Biochemist: The target is the sulfurtransferase complex subunit TusB, from an unclassified Oleiphilus: MSTLHSINLPPSSKSDWETLINGLNDTDDVILIEDACYATTDLSLVNRILERIPHIYTLESDTLSRGLEPPLNKQVILCNYEMFVQLSCEHTKVISWTR

The starting antibody Fv, numbered sequentially along each chain, is: VH: QVQLQESGPGLVKPSETLSVTCTVSGGSISDAFYRWGWIRQPPGKGLEWIGSILGGIKKYYNPSLKSRVTISVDTSKNQFSLKLSSVTAADTAVYYCARARLLVSTGGSNSLQFPFDHWGQGTLVTVSS VL: DIQMTQSPSTLSASVGDSVTITCRASQSISTVLAWYQQKPGKAPKLLIYKASSLQSGVPSRFSGSGSGTEFTLTISSLQPDDFATYYCQQASRGLSTFGQGTKLEIK

The predicted pose of the binder on its target:
Amino acid sequence: MSTLHSINLPPSSKSDWETLINGLNDTDDVILIEDACYATTDLSLVNRILERIPHIYTLESDTLSRGLEPPLNKQVILCNYEMFVQLSCEHTKVISWTR
Amino acid sequence: QVQLQESGPGLVKPSETLSVTCTVSGGSISDAFYRWGWIRQPPGKGLEWIGSILGGIKKYYNPSLKSRVTISVDTSKNQFSLKLSSVTAADTAVYYCARARLLVSTGGSNSLQFPFDHWGQGTLVTVSS
Amino acid sequence: DIQMTQSPSTLSASVGDSVTITCRASQSISTVLAWYQQKPGKAPKLLIYKASSLQSGVPSRFSGSGSGTEFTLTISSLQPDDFATYYCQQASRGLSTFGQGTKLEIK
């Protein structure tokens, strides 16, 4: 069983982020959407996730619309909606981290 | 250039554990953009993917073999290994290790892919009493 | 799990012929498909990725097409070096599944 974690909460939602990170299995993936895309500028948060899984995905439209530059860390992968659909289909479930 | 070399005992007794190690040179097995796989081929038969490890962390196993397979990594030696437990004659095969590079396709047909672009020469493991 | 089914199992052809090998996926895989060539006693060699993109160093007489569930490898103007076994593969991030193989024999 593997899970795609979709999160739209900003990094300031610390308890939700902590719960997400602590629950990651090495078969899981993370996609950042909406205000979660600001996490790409938080090197400590990015590194904590990358200790558990090799990539972080960030939705391109949400990243660019917030004025965020493409991530310098290449393990943070800009993805479009078609890639998001592919990721969803490759996992047995999707968990949405939202308000 | 990246090179992959399989090694291990060529003969394993039934019910024991088969073990093969892949030594990688010219690249790091912990590089997040590479997937390192084990593929086997029984004599005269087709290719069967056994499992892979992505970026030295994320492990994937063929569901039909999952209960018997372990893939492990030794980053200090730049090696990854396959263990297959409770073997029978059906597990006699050439065992290949291979590398796949992440391809991120954009434009018309958007996808994330891992084609195996480099292969070791293979090593035959025979299961026999 | 996604099943990959190749046809035909064996194909006989002459130098100069054009041949087509088919691969079918049990579920849509978009263009997440690779083709490999294997000669006896040798490791497989990547020919095509993304269903239709030629790997560097592969002759242009090899071409791939398809999307979703049906894919083809076409070899035009067969050369002696092309007689080998061909495998398709679902090249996804997760599970990786090979077709059963198609042996291309000289007639």

Structural biologist: All structures and binding changes here are computed, not measured.

Biochemist: Does the variant with H:L54S and H:S105T retain, exceed or fall short of the starting design's binding?

Structural biologist: It is predicted to fall short. H:L54, in CDR-H2, rests against the target's P54 and H55, while H:S105, in CDR-H3, only grazes the target's M83. The variant cannot be placed reliably, so its contacts are unknown. Serine may be too small and polar to cover those rings as leucine does.

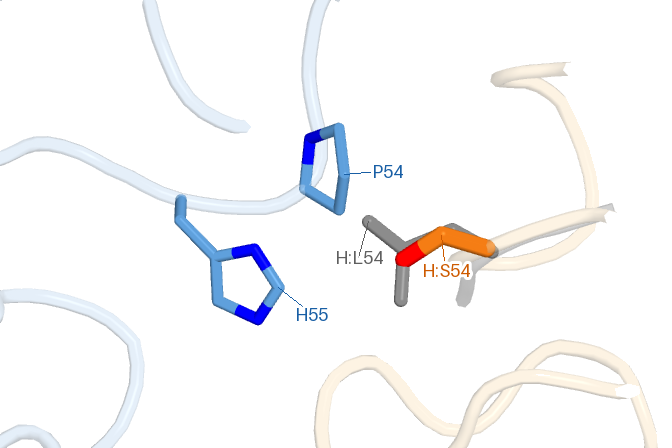
H:L54S beside the target's P54 and H55, with the old side chain gray, the new one orange and target residues blue. Dashes in these pictures mark polar contacts in a single prediction; some don't hold up in repeat predictions, and the text doesn't count them.

Biochemist: How does H:V104S with H:L112V compare in affinity?

Structural biologist: Its predicted affinity is lower, and its placement is uncertain. In the starting CDR-H3, H:V104 touches the target's M83, and H:L112 nestles against Y57, M83 and L87 while its backbone hydrogen-bonds to Q86. Both substitutions remove carbon from a hydrophobic patch, plausibly leaving it poorly covered.

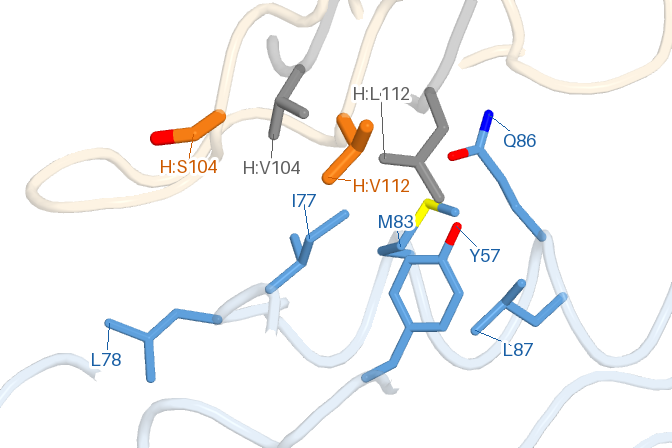
H:L112V and H:V104S near the target's Y57, I77, M83, Q86 and L87.

Biochemist: Would a variant with H:K58F, H:N110H and L:R93S outcompete the starting design?

Structural biologist: No, it is expected to lose. H:K58 forms a salt bridge with the target's D29 and hydrogen-bonds to the D28 backbone. H:N110 hydrogen-bonds to N80 and E82, and L:R93, in CDR-L3, pairs with D29 and E90. No dependable structure emerges. Removing positive charges facing acidic residues may hurt, but no substitution can be singled out.

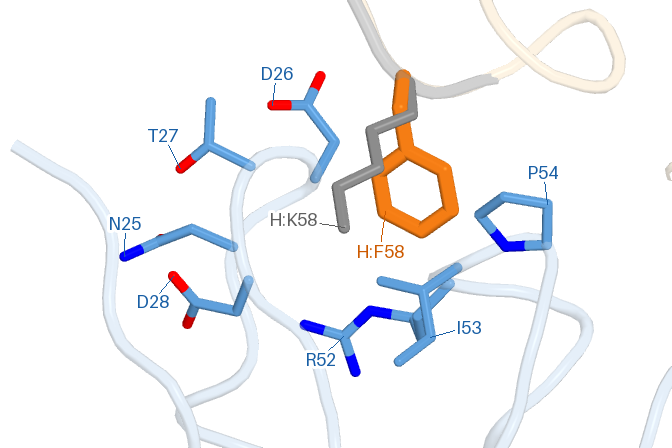
H:K58F, overlaid on the earlier design's pose, near the target's D26, T27, D28 and P54.

Biochemist: Do H:L102I, H:G108A and H:N110T together raise, preserve or reduce binding?

Structural biologist: They reduce predicted binding and leave the binding mode unresolved. H:L102 only brushes the target's H55 and I77, and H:G108 brushes E82. H:N110 is more engaged, and the shorter, branched threonine may not reproduce its hydrogen bonds. Losing glycine could also restrict the loop.

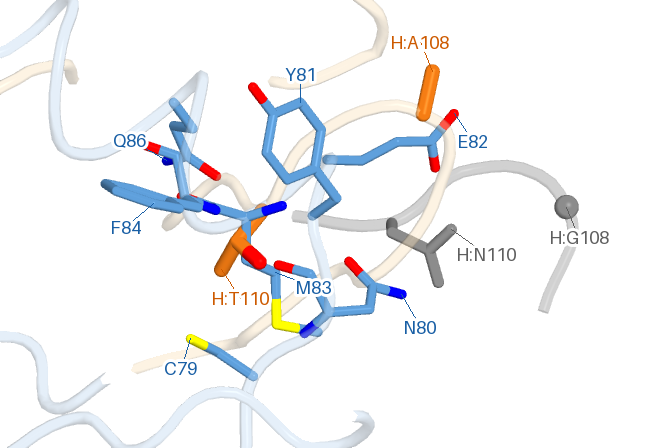
H:N110T and H:G108A, overlaid on the earlier design's pose, near the target's N80, E82 and M83.

Biochemist: Where does H:S105L with H:N110K stand in affinity?

Structural biologist: Below the starting design, by prediction. Leucine might seem suited to the target's M83, and lysine to E82, but the variant finds no convincing position. Perhaps these longer side chains do not fit where the compact H:S105 and H:N110 sit.

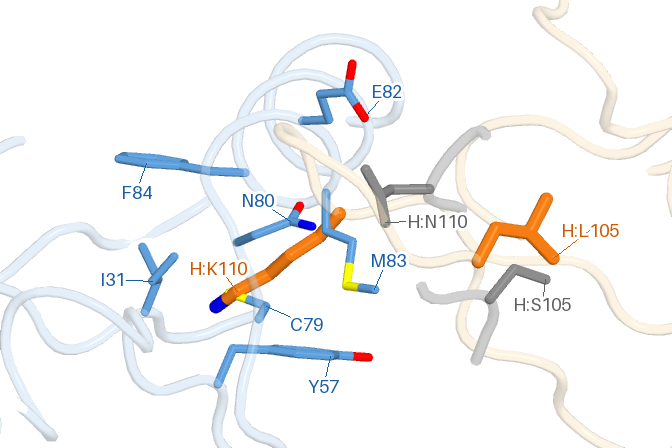
H:N110K and H:S105L, overlaid on the earlier design's pose, near the target's N80, E82 and M83.

Biochemist: Would H:S111H with H:L112Y beat the starting design for the target?

Structural biologist: No, it would plausibly lose, and its modelled placement is unreliable. H:S111 lies at the edge of the target's M83 and Q86, beside the patch H:L112 occupies. Rings could crowd this spot. Variants with smaller and larger residues at H:112 both fare worse, suggesting leucine fits well, though neither changes it alone.

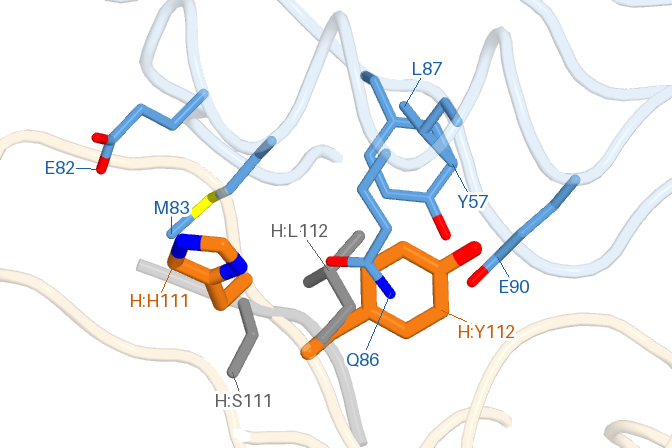
H:L112Y and H:S111H, overlaid on the earlier design's pose, near the target's Y57, M83, Q86 and L87.

Biochemist: Does the variant with H:L102I, H:N110M and H:S111A match, exceed or trail the starting design?

Structural biologist: It trails in predicted binding, again without a trustworthy structure. H:L102 and H:S111 make only faint contact to begin with. Methionine lacks the amide through which H:N110 can hydrogen-bond to the target's N80 and E82, making it a reasonable suspect.

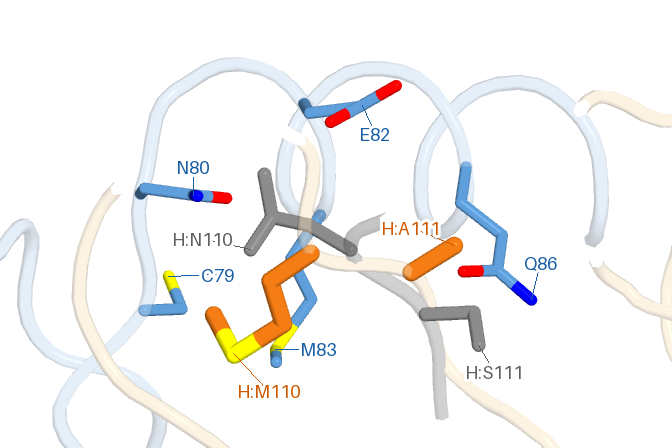
H:N110M and H:S111A near the target's N80, E82, M83 and Q86.

Biochemist: How does H:I57K with L:R93P compare?

Structural biologist: It is predicted to outperform the starting design by a wide margin. H:I57 only skims the target, whereas the lysine hydrogen-bonds to the backbone of the target's L50. Proline gives up L:R93's salt bridges and its hydrogen bond to Y57, and merely brushes Q86 and E90. However, the L:G94 backbone now bonds to E90, and the H:K59 backbone to that of D26, while H:K58 loses its hold on D26 and D28.

Proline may shape CDR-L3 favorably, though the credit cannot be divided. Both substitutions carry forward in the best design so far.

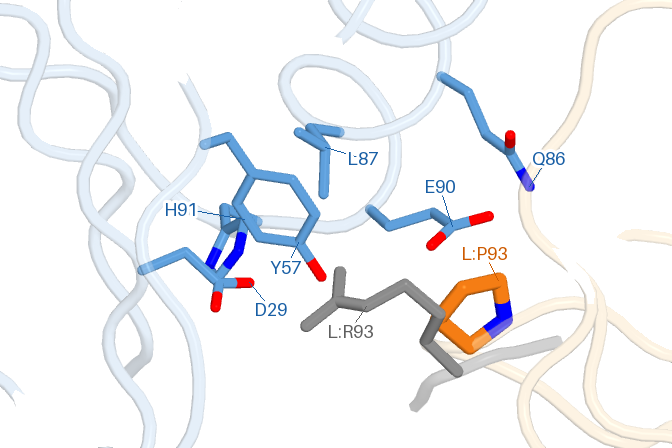
L:R93P near the target's D29, Y57, Q86, L87 and E90.

Biochemist: Would adding H:Y34D, H:S111T and L:S92N outcompete that design?

Structural biologist: Yes, the predicted gain is large. L:S92 hydrogen-bonds to the target's E90, while the longer asparagine bonds to Q86 and still lies against E90. L:P93 settles against Q86, and H:F33, in CDR-H1, against H55. Position H:34 has no persistent contact either way, and H:111 stays peripheral. Asparagine offers the most direct explanation, but the others could help shape the loops. All three are kept.

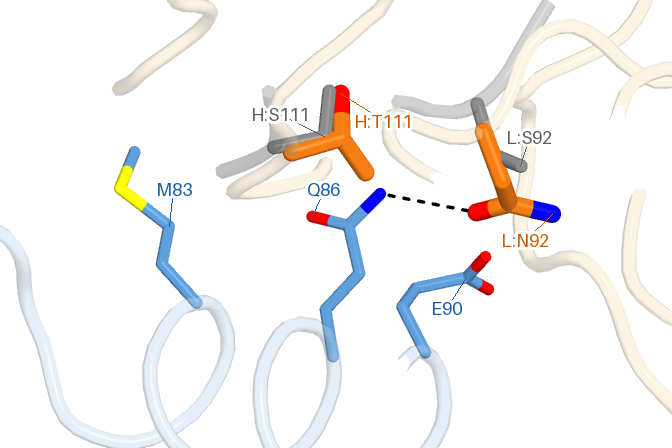
L:S92N and H:S111T near the target's M83, Q86 and E90.

Biochemist: Does H:K58R with L:N92S retain, exceed or fall short of the best design so far?

Structural biologist: It falls far short in the prediction. Arginine keeps the salt bridge to the target's D29 and adds a hydrogen bond to the D26 backbone, but the returning serine loses the bond to Q86. Elsewhere, H:K57 lets go of L50, H:L54 of H55, and H:N110 loses its bond to N80. A local gain seems outweighed by wider losses.

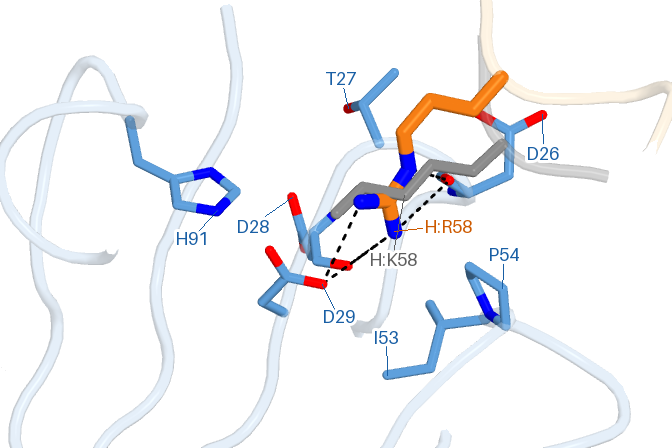
H:K58R near the target's D26, T27, D28, D29 and P54.

Biochemist: How does the affinity change with H:N110S and L:P93Y?

Structural biologist: It is expected to drop. Serine keeps hydrogen bonds to the target's N80 and E82, though it sits less snugly against N80. Tyrosine trades proline's contact with Q86 for L87, and L:N92 gains a bond to E90. These contacts do not clearly explain the decline; losing proline's rigidity is one possibility.

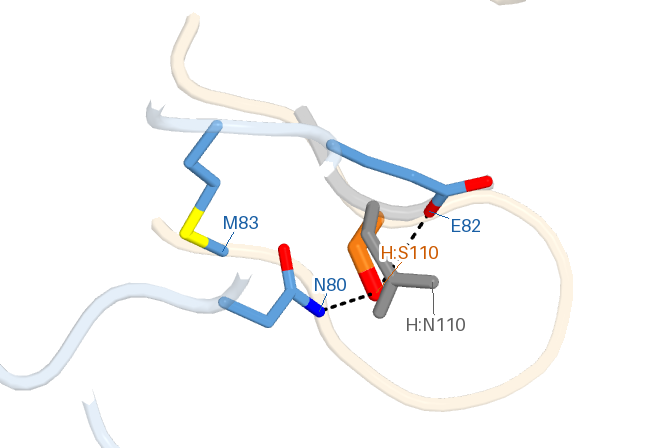
H:N110S near the target's N80, E82 and M83.

Biochemist: Would H:A32Y with H:K58R outcompete the best design so far?

Structural biologist: No, it is predicted to lose badly. H:A32, in CDR-H1, touches the target's Q75 and hydrogen-bonds through its backbone to H55. Tyrosine preserves both and reaches P54, while arginine again bonds to the D26 backbone. Yet H:F33 slips off Q75, and the bonds from H:K57 to L50 and H:N110 to N80 disappear. The bulkier residues may shift the antibody.

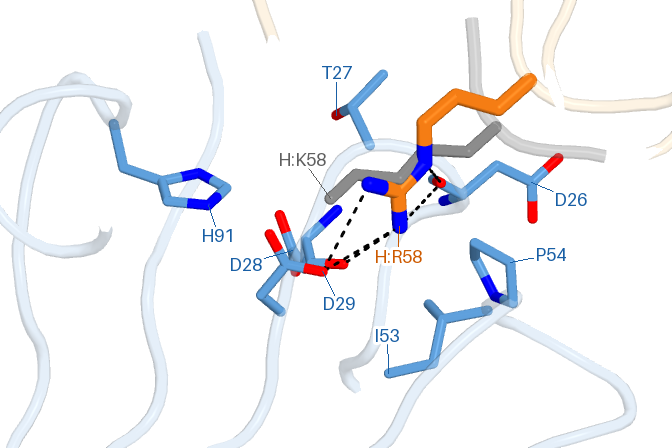
H:K58R beside the target's D26, D28, D29 and P54.

Biochemist: Do H:A32L and H:T111I strengthen, preserve or weaken binding?

Structural biologist: They weaken predicted binding sharply, leaving no credible placement. Leucine adds bulk where alanine meets the target's H55 and Q75, and isoleucine replaces a small polar residue bordering M83 and Q86. Either might disturb its loop, but there are no new contacts to judge by.

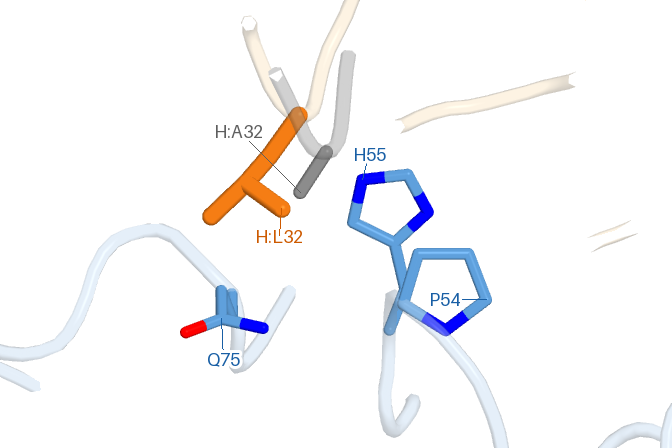
H:A32L near the target's P54, H55 and Q75.

Biochemist: How does H:V104I with L:S96Q compare with the best design so far?

Structural biologist: It comes out ahead in predicted affinity. Valine touches the target's M83, whereas isoleucine lies against I77, and H:K57 gains contact with E51. Position L:96 has no lasting target contact before or after. The extra carbon may suit this hydrophobic surface, although glutamine could act indirectly. Both carry forward.

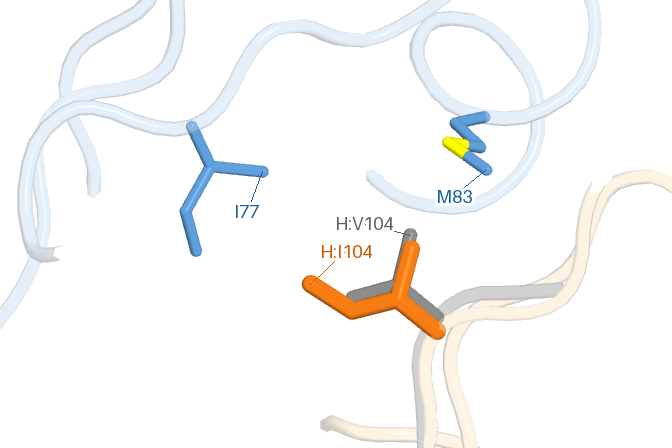
H:V104I near the target's I77 and M83.

Biochemist: Would H:A32S with H:K58R outcompete that design?

Structural biologist: No, it is expected to lose heavily. Serine adds a hydrogen bond to the target's Q75, arginine bonds to the D26 and D28 backbones, and L:S30 bonds to E82. But H:L54 leaves H55, and H:K57 loses both L50 and E51. Every variant containing H:K58R fares much worse and loses the L50 bond, which suggests arginine displaces CDR-H2, though it never appears alone.

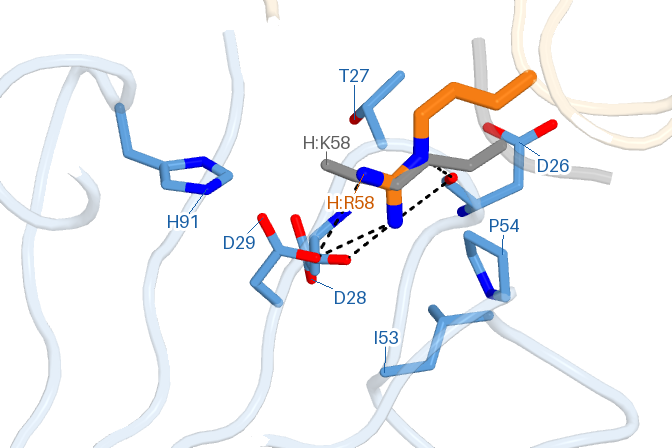
H:K58R alongside the target's D26, T27, D28 and D29.

Biochemist: Which design is best overall?

Structural biologist: The one carrying H:Y34D, H:I57K, H:V104I, H:S111T, L:S92N, L:R93P and L:S96Q. It has a confidently modelled interface and is predicted to bind far better than the start: VH: QVQLQESGPGLVKPSETLSVTCTVSGGSISDAFDRWGWIRQPPGKGLEWIGSILGGKKKYYNPSLKSRVTISVDTSKNQFSLKLSSVTAADTAVYYCARARLLISTGGSNTLQFPFDHWGQGTLVTVSS VL: DIQMTQSPSTLSASVGDSVTITCRASQSISTVLAWYQQKPGKAPKLLIYKASSLQSGVPSRFSGSGSGTEFTLTISSLQPDDFATYYCQQANPGLQTFGQGTKLEIK

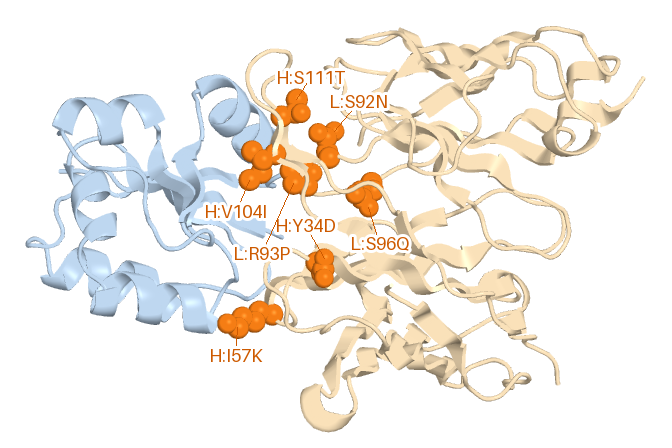
The whole final complex, with the target pale blue, the binder pale orange and side chains that differ from the start as orange spheres.

Biochemist: What does this target want from a binder?

Structural biologist: The predictions favor lysines along CDR-H2, with H:K57 at the target's L50 backbone and E51, and H:K58 and H:K59 pairing with D29 and D26. They favor hydrophobic side chains nearby and in CDR-H3: H:L54 against P54 and H55, H:F33 against H55, K74 and Q75, H:I104 against I77, and H:L112 against Y57, M83 and L87.

Compact amides suit the polar sites, with H:N110 at N80 and E82 and L:N92 at Q86. Proline at L:93 accompanies backbone hydrogen bonds from L:G94 and L:L95 to E90.

The predictions discourage arginine at H:58, replacing H:A32, H:N110 or H:L112, shrinking H:L54 and adding much bulk at H:111, although all these lessons come from combined substitutions. Above all, they favor keeping the whole interface seated, since an extra local hydrogen bond can come with larger losses elsewhere.